Scientist: The target is a YqgQ family protein from Bacillaceae.

Target sequence: MKSFYDVQQVLKRFGTFIYTRSRETDIMMMEEELHELYNQKMIERETFLQGLLILKSELRQVKEKEGQ

Starting nanobody, numbered sequentially along the chain: QVQLQESGGGLVQAGGSLRLSCAASGNISRIRIVGWYRQAPGKEREFVAAISGRGITGYADSVKGRFTISRDNAKNTVYLQMNSLKPEDTAVYYCASLADLYWGQGTQVTVSS

Computed backbone of the complex, before any changes:
């Protein structure tokens, strides 16, 4: 798993569709959904950790570009 | 399979407050992230607020500081507390389950100046 798109594809597999038109909110809610899927044992630990790392990196970049 | 029902809409003066409720029923195990959206006449539906199953919240810039989303998992209900209402907040408000894109039927909020 290498990109934000890859994380979206994982969530889509489980019927998750996040549509807020806010990149920051979308990323935050995608992170929450990864936690839930992992807690319910629906995704592997490696998938969860890789996805979480990607989302945290994306969120940091979005907040920096928007002036925080 | 999942039913969402909004309530609490109405007519309110500018500066006033309303609390919207979104009650969920049916296969509620699939209701994890809940959001509020709104649509004014002639405009596109826009995001208002969202809350995760663990209580993490996100807001549109236009409502930050005025609206608060919360949930009561025991009652399977999500609330939108709307304070300092403005005429621009006039819209039909929809709740939605973001995981499976289920929508409620909407509740009208009208803010008069």
């Amino acid at each position: 798993m290498k990109s934000f798109y890859d994380v979206q594809q994982v969530l889509k597999r489980f019927g998750t569709f996040i549509y807020t038109r806010s990149r920051e909110t979308d990323i935050m809610m995608m992170e929450e959904e990864l936690h839930e899927l992992y807690n319910q044992k629906m995704i592997e630990r490696e998938t969860f950790l890789q996805g979480l790392l990607i989302l945290k990196s994306e969120l940091r970049q979005v907040k920096e570009k928007e002036g925080q | 399979q999942v039913q969402l029902q909004e309530s609490g809409g109405g007519l309110v003066q500018a500066g006033g407050s309303l609390r919207l409720s979104c009650a969920a029923s049916g296969n509620i195990s699939r209701i994890r992230i809940v959001g509020w959206y709104r649509q004014a006449p002639g405009k596109e539906r826009e995001f208002v607020a969202a809350i995760s199953g663990r209580g993490i919240t996100g807001y549109a810039d236009s409502v930050k500081g005025r609206f608060t989303i919360s949930r009561d998992n025991a009652k399977n209900t999500v609330y939108l507390q709307m304070n300092s209402l403005k005429p621009e907040d006039t819209a039909v408000y929809y709740c939605a389950s973001l995981a499976d894109l289920y929508w409620g039927q909407g509740t009208q909020v009208t803010v008069s100046s």

All structures and binding changes here are a model's predictions for each variant, not measurements.

What happens when the binder has tyrosine in place of Arg54 and proline in place of Leu101?

Colleague: Arg54, in CDR2, forms a salt bridge with target Glu32 and rests against target His35, while Leu101, in CDR3, grazes target Phe17. Predicted affinity is lower, so the starting design remains the baseline. No reliable pose emerges, and either replacement could be responsible.

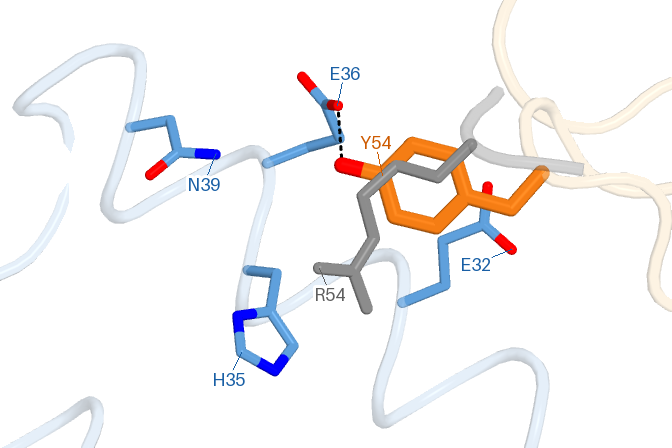
Tyrosine in place of Arg54 near target Glu32, His35, Glu36 and Asn39, with the old side chain gray, the new one orange and target residues blue. The close-ups each come from a single predicted structure, whose polar contacts are dashed; some don't hold up in repeat predictions, and the text doesn't count them.

Scientist: What about isoleucine in place of Tyr59?

Colleague: This CDR2 tyrosine only brushes target Thr25. Predicted binding is essentially unchanged, and the baseline stands. Isoleucine makes no lasting contact, suggesting the ring contributes little.

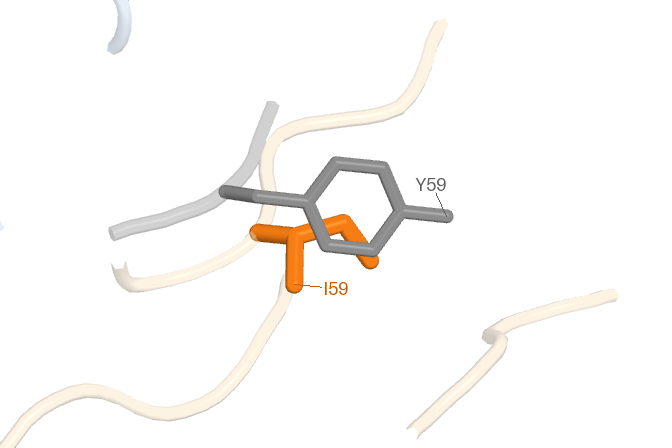
Isoleucine in place of Tyr59, with no target residue close enough to show.

Scientist: Suppose a candidate has valine in place of Ile33, tyrosine in place of Ser52, alanine in place of Gly58 and glycine in place of Leu101.

Colleague: Ile33, in CDR1, lies against target Met29, and Ser52, in CDR2, hydrogen-bonds to target Glu32. Gly58 skims target Thr25 and Met29, as Leu101 does target Phe17. The result is a predicted loss, with no dependable pose. Tyrosine may crowd position 52, but its effect isn't isolated.

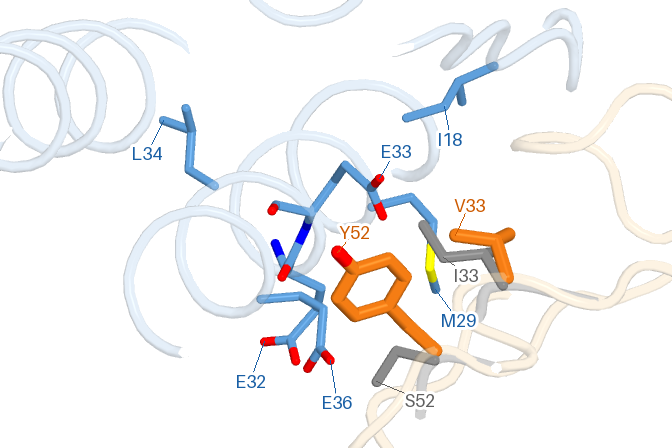
Tyrosine in place of Ser52 and valine in place of Ile33, laid onto the earlier pose near target Ile18, Met29, Glu32 and Glu33.

Scientist: And asparagine in place of Arg54, alone?

Colleague: That arginine meets target Glu32 and His35. Predicted affinity falls, and the binder's placement becomes uncertain. Neutral asparagine cannot form the salt bridge, which may matter in this baseline.

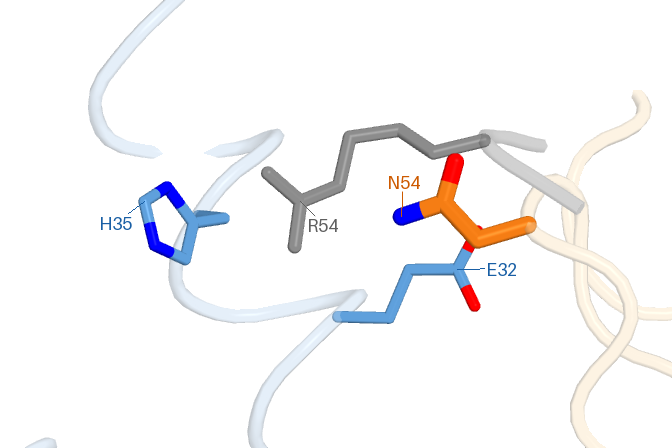
Asparagine in place of Arg54, beside target Glu32 and His35.

Scientist: How about arginine in place of Ile33, arginine in place of Gly53, threonine in place of Ile56 and asparagine in place of Ala99?

Colleague: Ile33 touches target Met29, and Ile56 touches target Glu32. Gly53 has no stable contact, while Ala99 grazes target Gly15, Thr16 and Phe17. This is a predicted gain, and all four enter the baseline.

The pose shifts. Arg33 lies against target Ile18 and Met29 and forms a salt bridge with target Glu33, which binder Arg32 gives up. Thr56 meets target Met28 and hydrogen-bonds to target Glu32, while Arg53 and Asn99 have no consistent partners. In the binder's framework, Tyr37 moves its hydrogen bond from the backbone of target Tyr19 to that of Thr20. A positive charge and a hydroxyl plausibly suit this acidic helix, though no single replacement can take the credit.

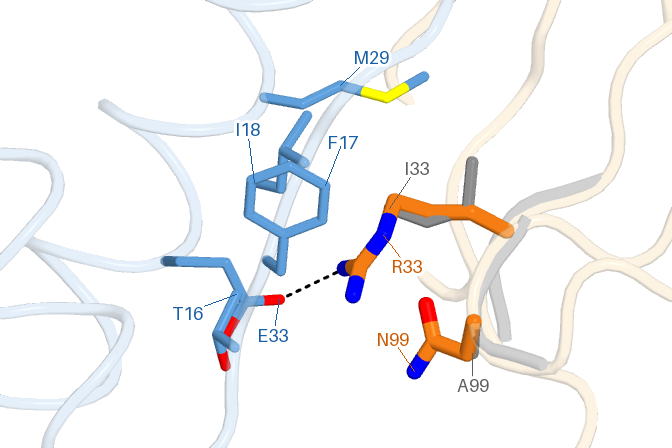
Arginine in place of Ile33 and asparagine in place of Ala99, with the old binder laid onto the new pose near target Phe17, Ile18, Met29 and Glu33.

Scientist: What does threonine in place of Asp100 do?

Colleague: Asp100, in CDR3, has no regular contact with the target. Predicted affinity holds about level, so the baseline keeps aspartate. Threonine finds no partner either, although binder Leu98 settles against target Thr20.

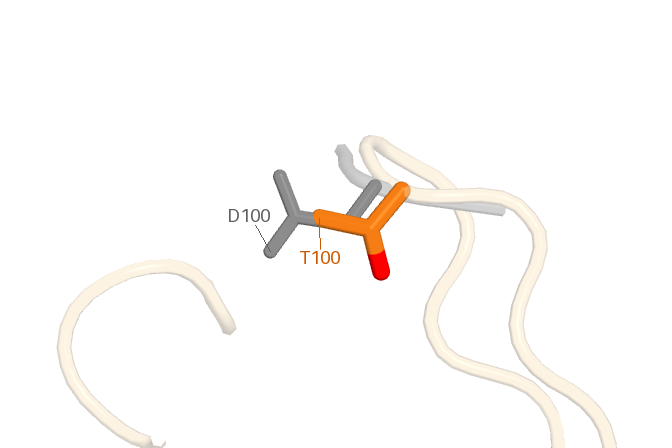
Threonine in place of Asp100, with no target residue near enough to draw.

Scientist: And methionine in place of Arg33?

Colleague: Arg33 touches target Ile18 and Met29 and pairs with target Glu33. The candidate shows a predicted loss. Methionine reaches all three but offers no charge. The pose shifts, binder Arg32 takes over the salt bridge, and the framework loses hydrogen bonds to target Thr20 and Arg21. Arginine may therefore support an orientation that suits that target loop.

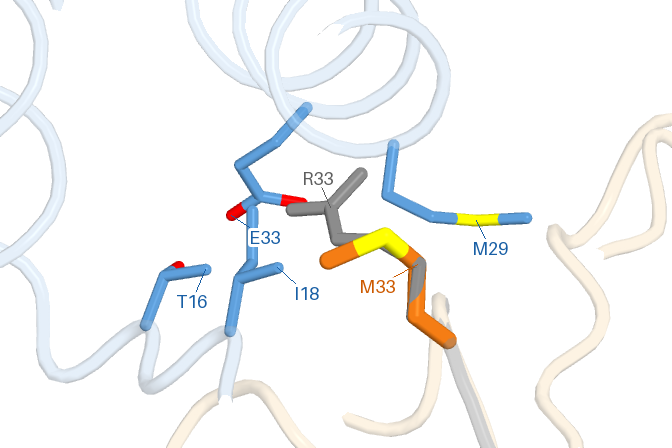
Methionine in place of Arg33, with the old binder laid onto the new pose near target Thr16, Ile18, Met29 and Glu33.

Scientist: What comes of isoleucine in place of Leu98?

Colleague: This CDR3 leucine just reaches target Thr20. Predicted affinity is higher, making this the baseline. Isoleucine sits more fully against Thr20, and binder Tyr37 gains contact with target Arg21. Branching nearer the backbone probably fits this loop better.

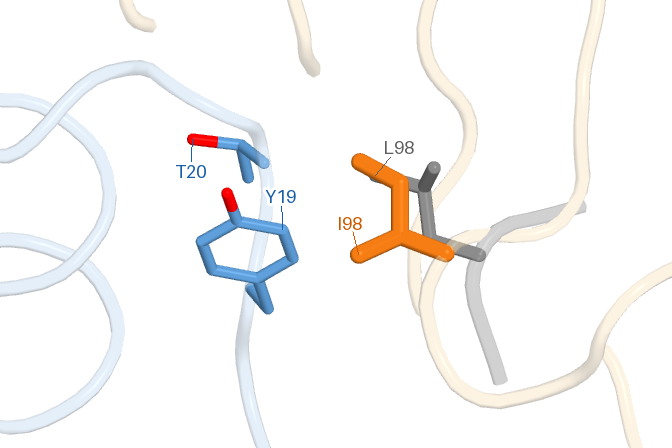
Isoleucine in place of Leu98, beside target Tyr19 and Thr20.

Scientist: How does phenylalanine in place of Ser52 fare?

Colleague: Ser52 nestles against target Met29 and hydrogen-bonds to target Glu32. There is a large predicted loss, without a trustworthy pose. Phenylalanine removes the hydroxyl and adds a ring where space is probably tight.

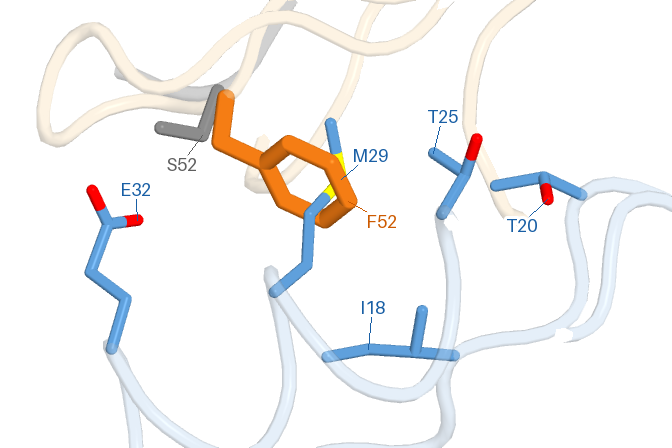
Phenylalanine in place of Ser52, laid onto the earlier pose near target Ile18, Thr20, Thr25, Met29 and Glu32.

Scientist: What about asparagine in place of Ser52, with serine in place of Asn99?

Colleague: Ser52 has those same partners, and Asn99 brushes target Phe17. Predicted affinity is much lower, and the pose is unresolved. Even a polar side chain may be too long at 52, but the replacement at 99 could contribute.

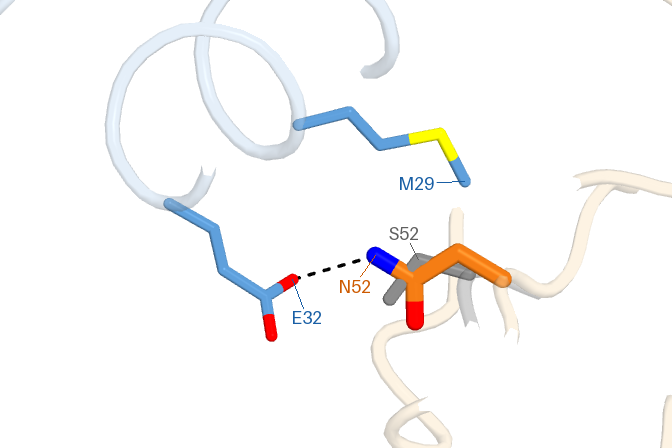
Asparagine in place of Ser52, beside target Met29 and Glu32.

Scientist: And phenylalanine in place of Ile98?

Colleague: Ile98 rests on target Thr20. Predicted affinity drops sharply. Phenylalanine still rests there, so the contacts don't explain the drop, though a flat ring may fit less well than a compact branch.

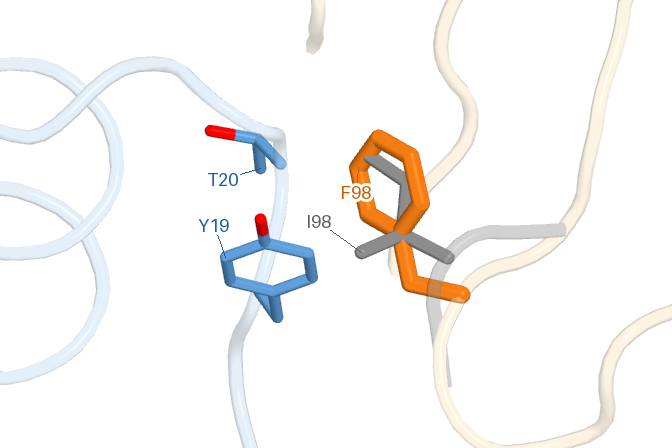
Phenylalanine in place of Ile98, beside target Tyr19 and Thr20.

Scientist: Take leucine in place of Arg33, tryptophan in place of Ala50, histidine in place of Arg54 and arginine in place of Gly58. What follows?

Colleague: In this baseline, Arg33 contacts target Ile18 and Met29, while Arg54 touches target Glu32 and forms a salt bridge with target Glu36. Ala50 lightly meets target Thr20, Thr25 and Met29, and Gly58 skims target Thr25 and Met28. The predicted loss is large, with no convincing pose. Enlarging two small residues so near the target could cause crowding, but the four effects can't be separated.

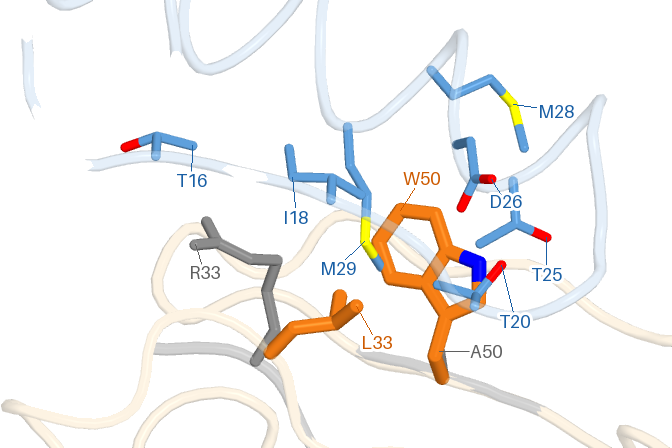
Leucine in place of Arg33 and tryptophan in place of Ala50, laid onto the earlier pose near target Ile18, Thr20, Thr25 and Met29.

Scientist: What happens with glycine in place of Arg54?

Colleague: Arg54 lies against target Glu32 and pairs with target Glu36. This candidate brings a predicted gain and becomes the baseline. Glycine hardly reaches Glu32, but binder Arg32 regains its salt bridge with target Glu33. Since asparagine here gives a predicted loss in the starting design, the benefit may depend on glycine's flexibility or on the shifted pose.

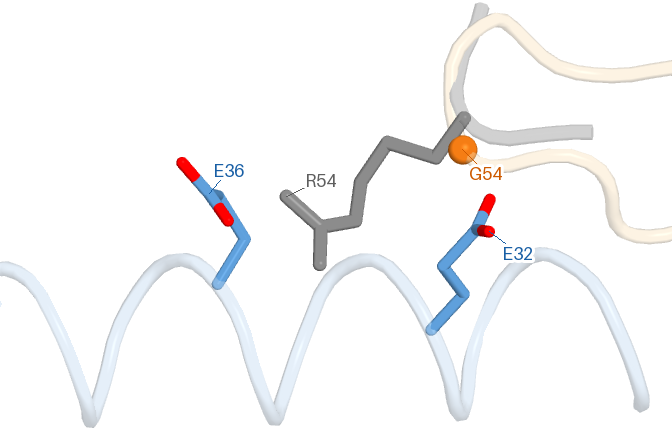
Glycine in place of Arg54, near target Glu32 and Glu36.

Scientist: And threonine in place of Asp100, together with glycine in place of Leu101?

Colleague: Neither CDR3 residue keeps in contact with the target. Predicted affinity rises, and both replacements join the baseline. The new residues also lack stable contacts, leaving the gain unexplained. Threonine alone is neutral in an earlier baseline, which hints at glycine or the combination, perhaps acting through loop shape.

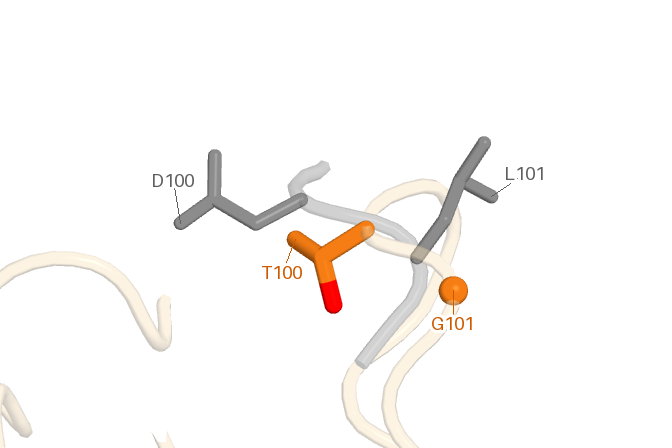
Threonine in place of Asp100 and glycine in place of Leu101, with no target residue close enough to show.

Scientist: How about lysine in place of Arg32 and serine in place of Arg33?

Colleague: Arg32 pairs with target Glu33, and Arg33 lies across target Ile18 and Met29. Together the replacements give a large predicted loss. Lysine hydrogen-bonds to target Thr16 instead, serine only grazes Met29, and binder Asn99 loses a hydrogen bond to the backbone of target Tyr19. Giving up both charge pairing and packing probably loosens the hold on the helix.

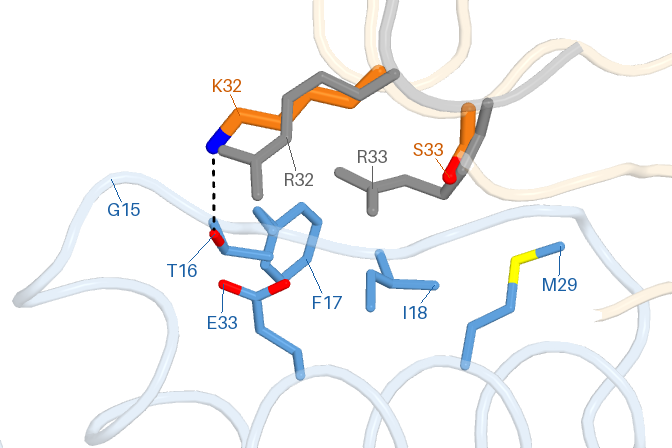
Serine in place of Arg33 and lysine in place of Arg32, near target Thr16, Ile18, Met29 and Glu33.

Scientist: What about leucine in place of Ala50 and arginine in place of Gly54?

Colleague: Ala50 brushes target Thr20, Thr25 and Met29, and Gly54 brushes target Glu32. Predicted affinity is far lower, with no reliable pose, so the baseline stays. Earlier baselines accommodate Arg54, making crowding by leucine the likelier cause, though it isn't isolated.

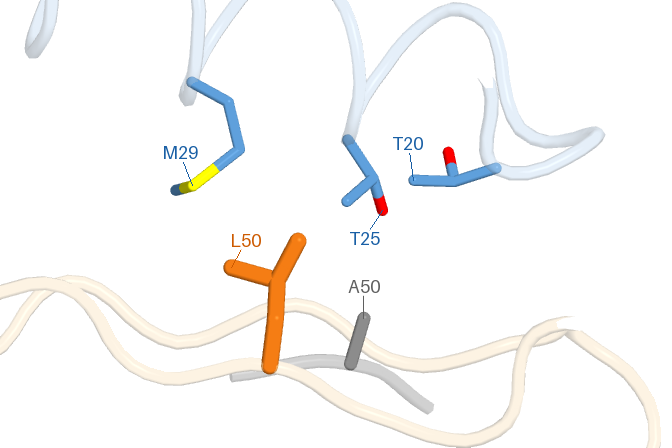
Leucine in place of Ala50, near target Thr20, Thr25 and Met29.

Scientist: Which design comes out best overall?

Colleague: The current baseline, whose replacements are Arg33, Arg53, Gly54, Thr56, Ile98, Asn99, Thr100 and Gly101. Its predicted affinity is far higher than the starting design's, and its interface is confidently modelled.

Its sequence: QVQLQESGGGLVQAGGSLRLSCAASGNISRIRRVGWYRQAPGKEREFVAAISRGGTTGYADSVKGRFTISRDNAKNTVYLQMNSLKPEDTAVYYCASINTGYWGQGTQVTVSS

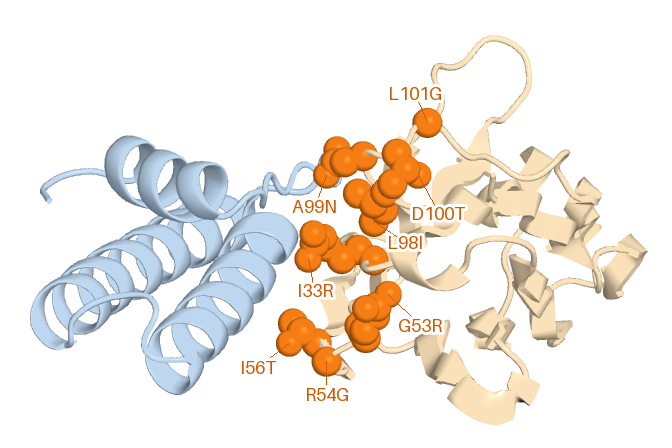
The final complex, with the target pale blue, the binder pale orange and side chains that differ from the start as orange spheres.

Scientist: So what does this target want from a binder?

Colleague: Along the target's acidic, methionine-bearing helix, the predictions favor long positive side chains in CDR1 and small hydroxyl-bearing ones in CDR2. Binder Arg32 pairs with target Glu33, and Arg33 covers target Ile18 and Met29. Binder Ser52 and Thr56 hydrogen-bond to target Glu32 while resting against Met29.

At the target loop from Tyr19 to Ser22, they favor a compact branched side chain, binder Ile98, against Thr20. Binder Tyr37 and Asn99 hydrogen-bond to that loop's backbone, and Phe47 lays an aromatic ring against it. Framework Lys64 pairs with target Glu24, whereas binder Asp61 sits near the like charges of target Glu24 and Glu66, a possible repulsion that no candidate probes.

In this setting the predictions also favor glycine at binder position 54, and Thr100 with Gly101. They argue against aromatic rings at 52 or 98, against giving up Arg33 and, less certainly, against bulk at 50.